Designing a minibinder against a DUF3219 family protein

The target is a DUF3219 family protein from Bacillaceae.

Target sequence: MGSQLVLDGQSILLKSIDIKQVEGKMRISAEFNVISEKYHEITTLLYKGIFDIEIPEAEIAFRGKIIEYSTSVTNLYKSDQVGVFKVDFLEEKE

Starting binder: GNSDKKFVKIDLDFIRKGIEKFKNLSEEEAEKAFEKELKEYMKGKSSEDFYMNYFYLFMDLFLHFR

Backbone model:
């Protein structure tokens, strides 16, 4: 059973996750698959750029922003494709 | 998944700047203007899958959020 990343209450099943601190801030590096049918939903979610982030398995919750965002070059506007998303989040301090 | 050399960074600020730049145009005019800038932005990128994915993603987000 893989780890889940929750962004503003929306759950994403992760392929992998790396959790560390950079200059006293949480940094999350997440990798996950996106199928063609979910491409628009996921990309419109990620466009927000800042989220209440939860990783329930690790009992982590914080508000953070996207600092790196990349995808595989797979054409997800074709049906039945699977792309890979790599997204890094950095904790936003008050 | 793909190898590391097949990953492309997604520049959301390019989209946000396009929305602001063309906010006073009609949807049709804005679409054409952003399309032109996006094609120039993508100049020199050779992979068919890169072009199709990147182009459609950026156009979709531009039109959805303008």
């Amino acid at each position: 059973m893989g780890s889940q990343l929750v962004l503003d209450g929306q759950s994403i099943l992760l392929k992998s996750i790396d959790i560390k601190q950079v200059e006293g801030k949480m940094r999350i590096s997440a990798e996950f698959n996106v199928i063609s049918e979910k491409y628009h939903e996921i990309t419109t979610l990620l466009y927000k750029g800042i989220f209440d982030i939860e990783i329930p398995e690790a009992e982590i919750a914080f508000r953070g922003k996207i600092i790196e965002y990349s995808t595989s070059v797979t054409n997800l506007y074709k049906s039945d494709q699977v792309g890979v998303f790599k997204v890094d989040f950095l904790e936003e301090k008050e | 998944g793909n190898s590391d050399k097949k990953f492309v960074k997604i520049d959301l600020d390019f989209i946000r700047k396009g929305i602001e730049k063309f906010k006073n145009l009609s949807e049709e005019e804005a679409e054409k203007a952003f399309e032109k800038e996006l094609k120039e932005y993508m100049k020199g990128k050779s992979s068919e899958d890169f072009y199709m994915n990147y182009f459609y993603l950026f156009m979709d987000l531009f039109l959805h959020f303008r």

All structures and changes in binding described here are computational predictions, not laboratory measurements.

The first candidate carries the binder substitutions Lys6→Arg + Leu61→Arg and is predicted to bind worse than the start. Arg6 keeps the backbone hydrogen bond to target Val73 and adds packing there. In the binder's third helix, Leu61 rests against target Thr43 and Thr44; arginine leaves Thr43, hydrogen-bonds to Thr44 and reaches Tyr47. A charge may suit this uncharged patch poorly, though neither substitution is tested alone. The start remains the working design.

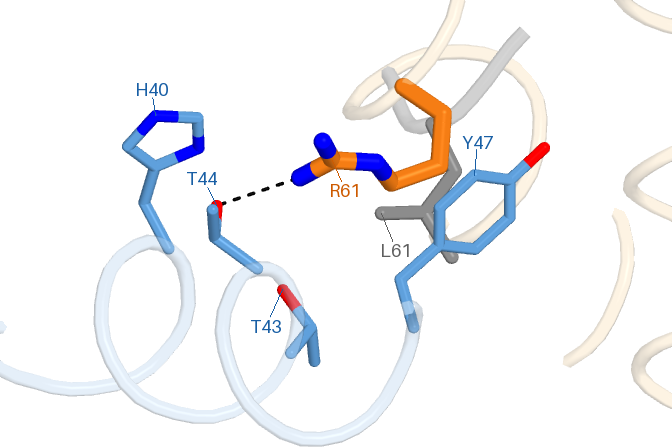
Leu61→Arg, with the old side chain in gray, the new one in orange, and target His40, Thr43, Thr44 and Tyr47 in blue. Dashes in these pictures mark polar contacts in a single prediction; the text follows the consensus of the predictions, so the two can differ.

With Phe7→Met + Phe65→Arg, the modelled interface deteriorates. Phe7, on the binder's strand, lies across target strand residues Ser70, Thr71, Ser72, Val84 and Lys86, and methionine keeps all but Lys86. Arg65 gives up the ring's contacts with target Thr44 and Tyr47 altogether, which may be the greater loss.

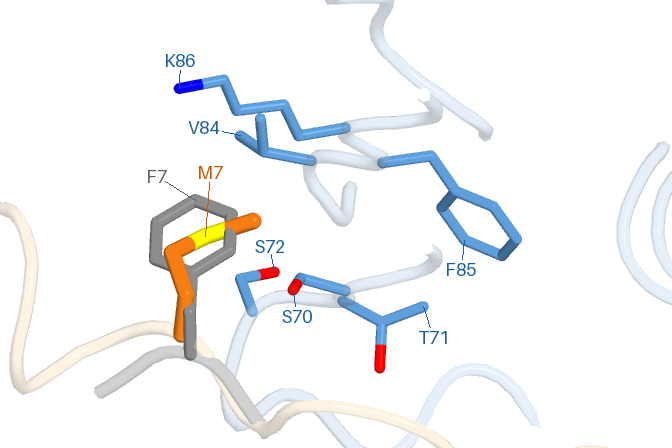
Phe7→Met beside target Ser70, Thr71, Ser72, Val84 and Lys86.

Phe7→Val + Tyr56→Arg leaves predicted binding about the same. The short valine only grazes the target strand. Arg56 lies against target Asn75 and Tyr77 but loses the backbone hydrogen bond to Tyr77. Either the Phe7 ring is dispensable or other contacts compensate. Candidates that merely tie are not carried forward.

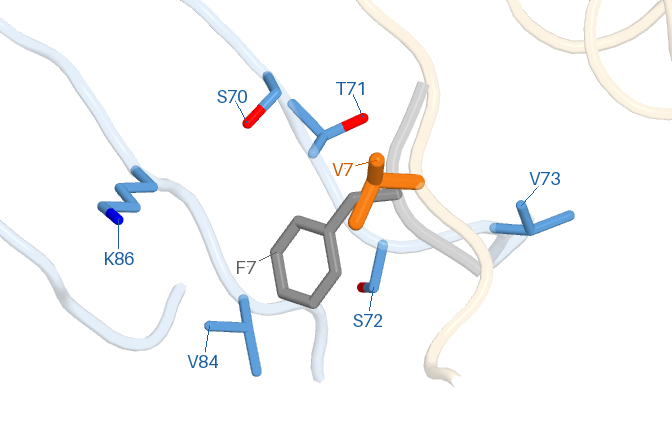
Phe7→Val with target Ser70 to Val73, Val84 and Lys86.

Asn53→Arg + Leu57→Lys is computed to be unfavorable. Originally, Asn53 hydrogen-bonds to target Tyr39, and Leu57 sits against Tyr39 and Thr43 on the same target helix. The new side chains bond instead to the target's loop backbone, at Val73 and Thr74 respectively. Bonds from flexible, charged residues seem a poor exchange for nonpolar packing.

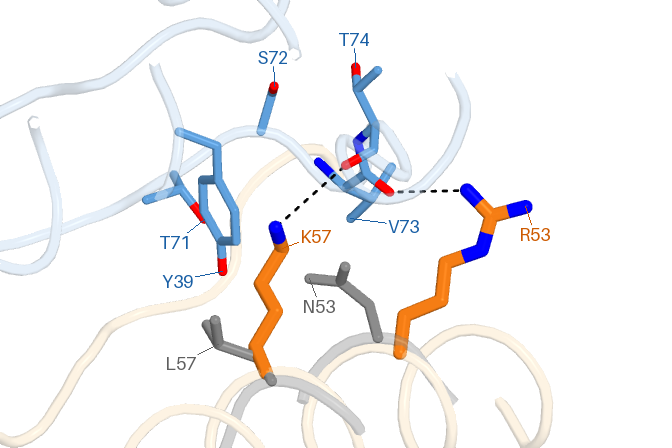
Asn53→Arg + Leu57→Lys near target Tyr39, Val73 and Thr74, with the old binder overlaid on the new pose.

For Leu61→Phe + Phe65→Leu, the modelled interaction gets much weaker. Both binder positions lose target Thr44: Phe61 contacts Thr43 and Tyr47, while Leu65 retains only Tyr47. The swap preserves composition, suggesting that this target helix responds to shape as well as hydrophobicity.

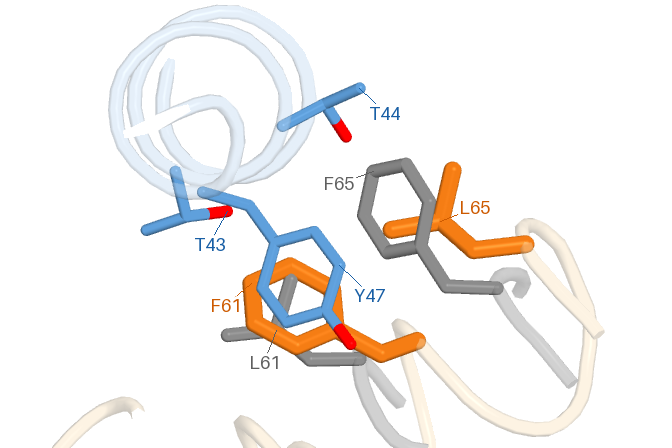
Leu61→Phe + Phe65→Leu opposite target Thr43, Thr44 and Tyr47.

The candidate Ile15→Val + Leu57→Phe is predicted to bind far worse. Shortening residue 15, in the binder's first helix, removes its contact with target Tyr47. Phe57 keeps target Thr43 but trades Tyr39 for Tyr69, and binder Asn53 loses its hydrogen bond to Tyr39. The ring may be too bulky for the space leucine fills.

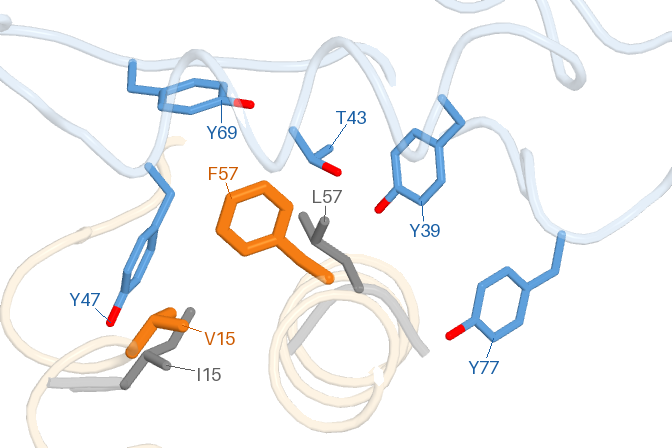
Ile15→Val + Leu57→Phe among target Tyr39, Thr43, Tyr47 and Tyr69.

Val8→Glu + Ile19→Val is computed to be neutral. Binder residue 8 pairs with target Thr71 through a backbone hydrogen bond, which glutamate preserves while adding contact with Val73. Backbone pairing can thus survive a large change in side-chain chemistry. Residue 19 only brushes target Tyr47 in either form.

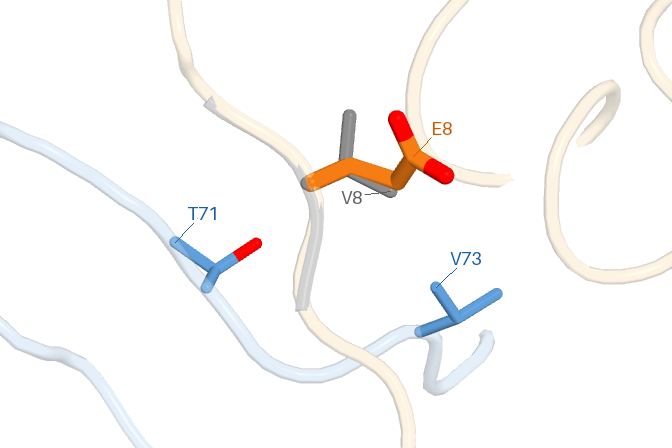
Val8→Glu next to target Thr71 and Val73.

The modelled interface deteriorates sharply with Gly1→Tyr + Leu61→Gly. Binder residue 1 makes no lasting contact before or after, so position 61 is the likelier cause. Glycine has no side chain to cover target Thr43 and Thr44, and it also tends to destabilize helices.

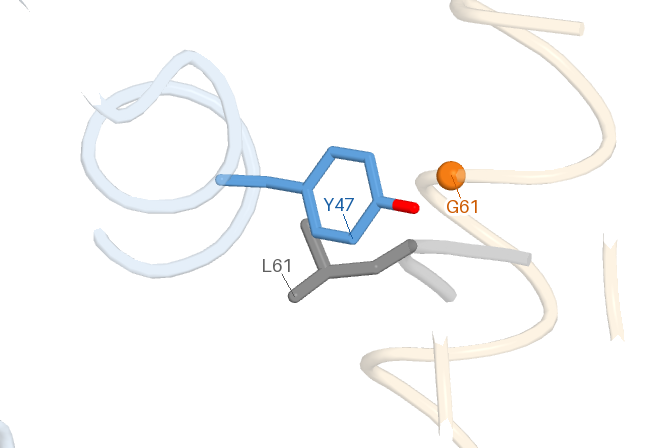
Leu61→Gly and target Tyr47, with the old binder overlaid on the new pose.

Gly1→Ile + Phe65→Asp makes the modelled interaction weaker. Residue 1 again stays clear of the target, while Asp65 loses the packing against target Thr44 and Tyr47. Charges of both signs have now failed to hold this contact, which suggests a need for an uncharged surface at position 65.

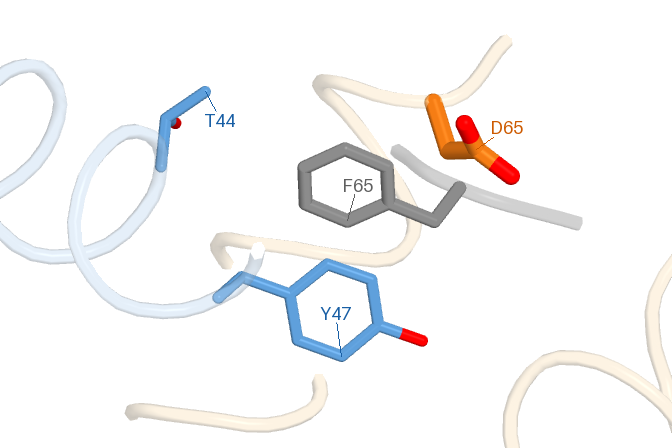
Phe65→Asp with target Thr44 and Tyr47.

Next, Ile10→Phe + Leu57→Phe is computed to be strongly unfavorable. Phe10 maintains backbone pairing and packing with target Tyr69 but loses Thr71. Phe57 holds only target Thr43, and the bond from binder Asn53 to target Tyr39 disappears again. Two large setbacks sharing Phe57 implicate it, although neither isolates it.

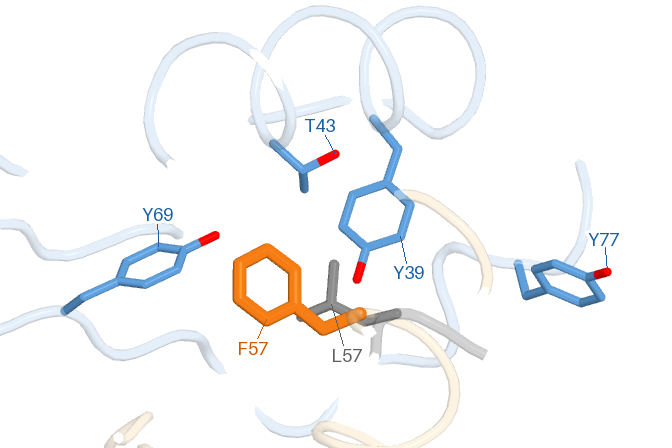
Leu57→Phe amid target Tyr39, Thr43, Tyr69 and Tyr77.

With Asp60→Ala + Leu61→Phe, the design is predicted to bind much worse. Alanine cannot make the hydrogen bonds that Asp60 forms with target His40 and Tyr77, Phe61 finds no stable contact, and the binder shifts on the target. Both candidates containing Phe61 fare badly, so the ring may fit poorly, but the lost polar bonds could also contribute.

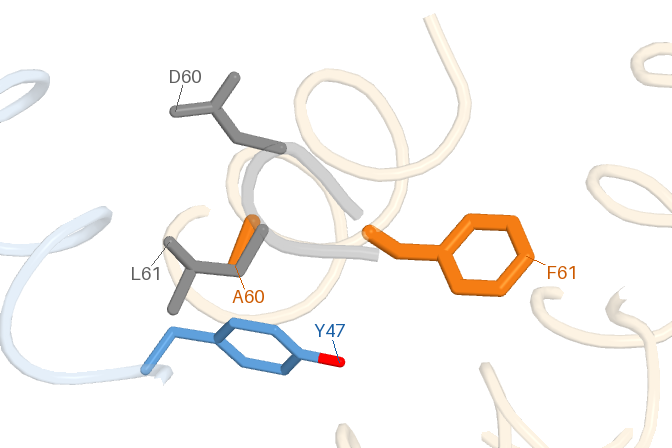
Asp60→Ala + Leu61→Phe and target Tyr47, with the old binder overlaid on the new pose.

Asn2→Glu + Tyr56→Asn makes little difference to predicted binding. Glu2 gains a salt bridge to target Lys15 but also approaches target Glu31, so attraction and repulsion may cancel. Asn56 preserves both the backbone hydrogen bond and the packing with target Tyr77, suggesting that position 56 needs no ring.

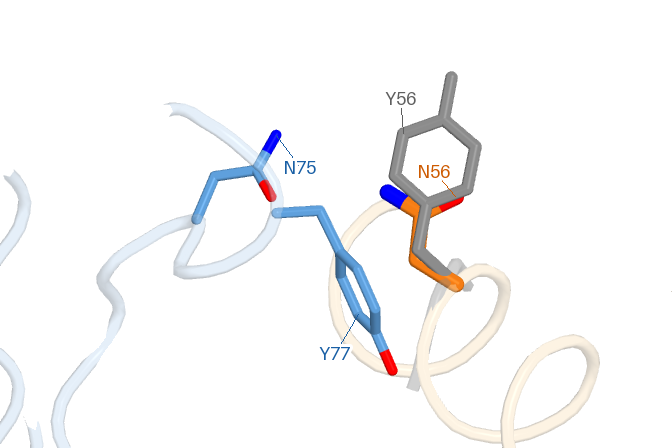
Tyr56→Asn beside target Asn75 and Tyr77.

With Ile15→Met + Asp60→Thr, the modelled interface improves. Met15 makes less contact with target Tyr47 than isoleucine does. Thr60 replaces aspartate's hydrogen bonds with packing against target Tyr39 and His40. Nearby, binder Leu57 gains a backbone hydrogen bond to Tyr39 as binder Asn53 loses its own bond there, and Leu61 reaches target Tyr47. Small, neutral threonine may be easier to bury than a carboxylate, though the gain belongs to the pair. This candidate becomes the working design.

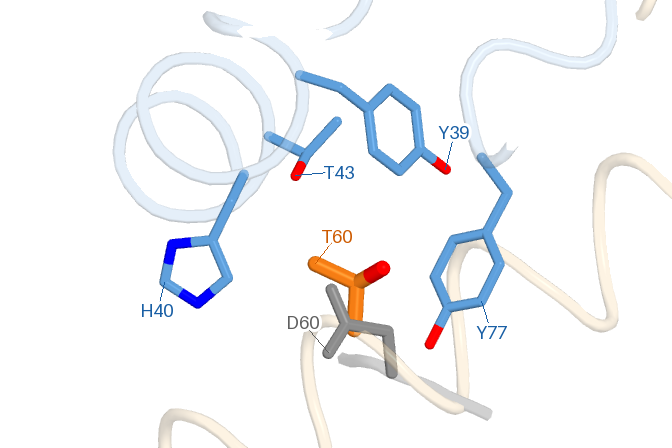
Asp60→Thr among target Tyr39, His40, Thr43 and Tyr77.

On this background, Asn53→Glu + Phe65→His is predicted to bind about equally well. Residue 53 trades a hydrogen bond to the backbone of target Ser72 for bonds to the backbone of Thr74 and Asn75. His65 loses target Thr44 but, unlike arginine or aspartate, stays against Tyr47, plausibly because it too has a flat ring. Neither substitution is kept.

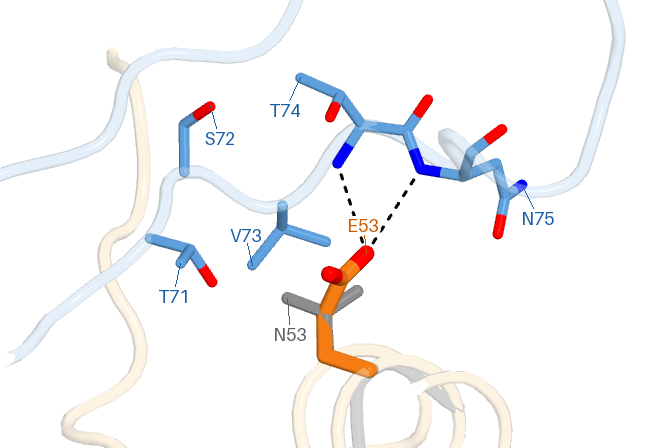
Asn53→Glu along target Thr71 to Asn75.

The modelled interaction gets stronger with Lys6→Arg + Tyr56→Gln. Arg6 adds packing to its backbone bond with target Val73. Gln56 stays against target Tyr77, gains a backbone hydrogen bond to it and also bonds to Asn75, while binder Met52 settles onto target Val73, Thr74 and Asn75. A slender amide may suit this polar loop better than a bulky ring, although Arg6 may share the credit. Its presence here also points to Arg61 as the first candidate's problem. Both substitutions join the working design.

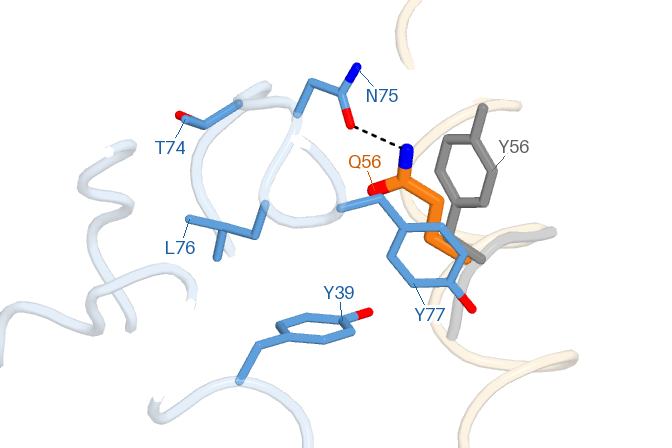
Tyr56→Gln with target Tyr39 and Thr74 to Tyr77.

Ile19→Val + Met52→Phe is computed to be unfavorable against this new working design. Residue 19 remains at the fringe of target Tyr47. Where Met52 spans target Val73 to Asn75, phenylalanine contacts only Asn75, and binder Gln56 loses its hydrogen bond to that residue. Flexible methionine probably follows the loop more closely than a rigid ring can.

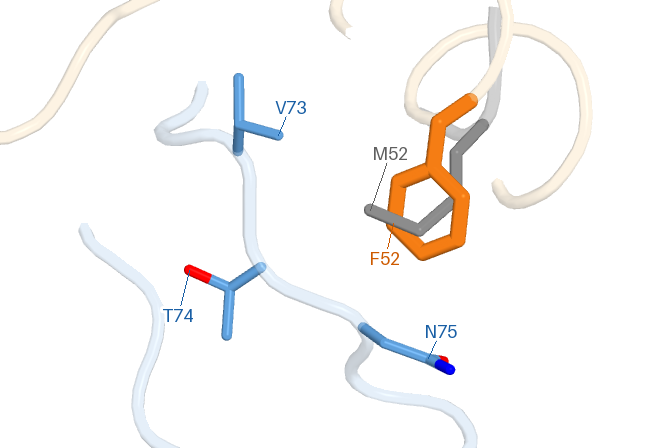
Met52→Phe beside target Val73, Thr74 and Asn75.

Under Asn53→Ala + His64→Tyr, the modelled interface deteriorates greatly. Alanine removes the hydrogen bonds from Asn53 to target Thr71 and Ser72. Tyr64 keeps target Thr44 but loses histidine's hydrogen bond and packing with target His40. The bond from binder Gln56 to target Asn75 goes too. This candidate alone cannot show which loss matters most.

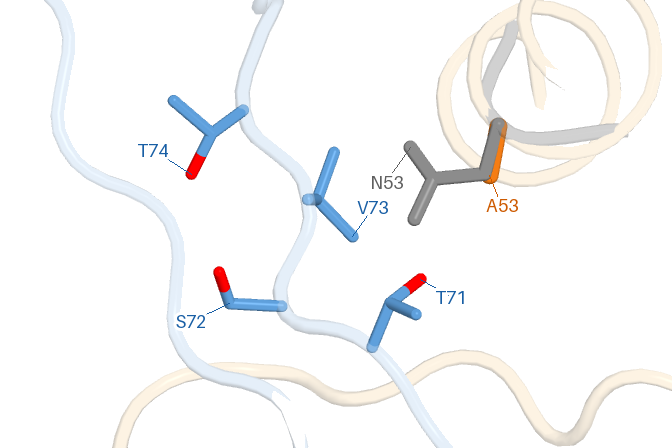
Asn53→Ala opposite target Thr71 to Thr74.

Lys9→Arg + Asn53→Val leaves the modelled interaction about as strong, and the working design stands. Either basic residue at position 9 forms a salt bridge with target Glu68. Valine, like alanine, forfeits the hydrogen bonds of Asn53, yet without evident cost. The preceding setback may therefore stem from Tyr64, or from alanine being too small.

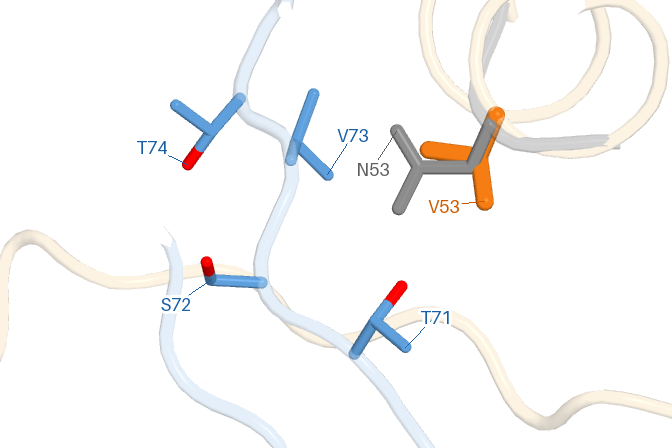
Asn53→Val opposite target Thr71 to Thr74.

The candidate Asp4→Ala + Met52→Phe is predicted to bind worse. Binder residue 4 has no persistent target contact in either form. Phe52 again surrenders target Val73 and Thr74, and binder Gln56 again loses its bond to target Asn75. The same pattern with a different accompanying substitution strengthens the case for methionine.

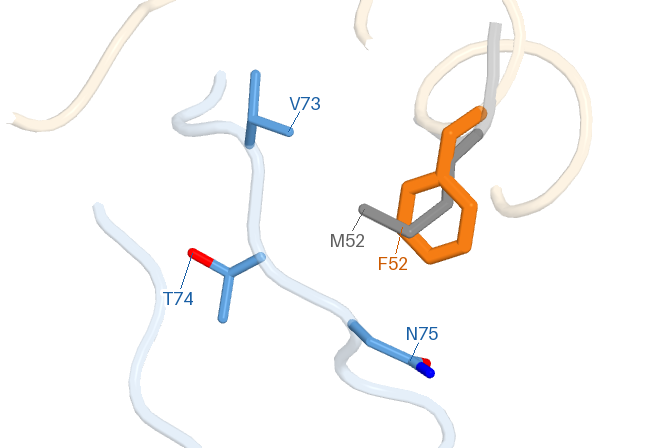
Met52→Phe with target Val73, Thr74 and Asn75.

The best design overall carries Lys6→Arg + Ile15→Met + Tyr56→Gln + Asp60→Thr. It is predicted to bind far better than the start, and its interface is modelled with confidence.

Final binder: GNSDKRFVKIDLDFMRKGIEKFKNLSEEEAEKAFEKELKEYMKGKSSEDFYMNYFQLFMTLFLHFR

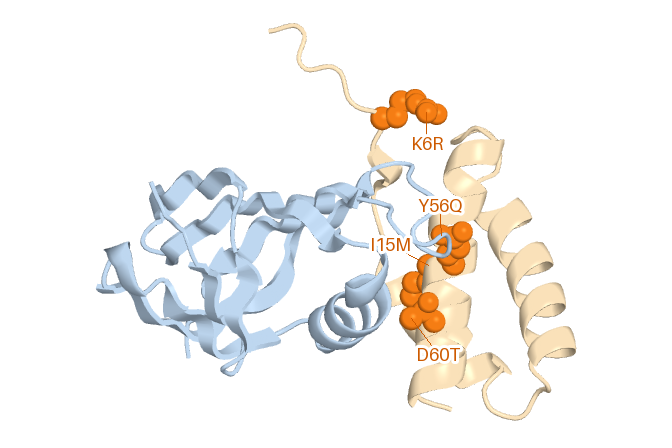
The final complex, with the target in pale blue, the binder in pale orange and the side chains that differ from the start as orange spheres.

For this target, the predictions favor a binder that engages a strand, a helix and a loop together. Binder residues 6, 8 and 10 pair through their backbones with target Val73, Thr71 and Tyr69. Side chains along this stretch have some freedom: Phe7 covers the target's strands but may be replaceable, and either lysine or arginine at 9 meets target Glu68.

The target helix appears more selective. The predictions favor leucine at binder positions 57 and 61, small, neutral threonine at 60, histidine at 64 against target His40, and a flat ring at 65 against target Tyr47, which binder Leu12 and Arg16 also contact. Along the target loop from Val73 to Tyr77, they favor flexible binder side chains: arginine at 6, methionine at 52 and hydrogen-bonding glutamine at 56. Position 53 accepts asparagine, glutamate or valine.

Because every substitution comes in a pair, these preferences are inferences. With that caution, the predictions argue against phenylalanine at binder positions 52, 57 and 61, charges at 57, 61 and 65, glycine at 61, and the combination of alanine at 53 with tyrosine at 64.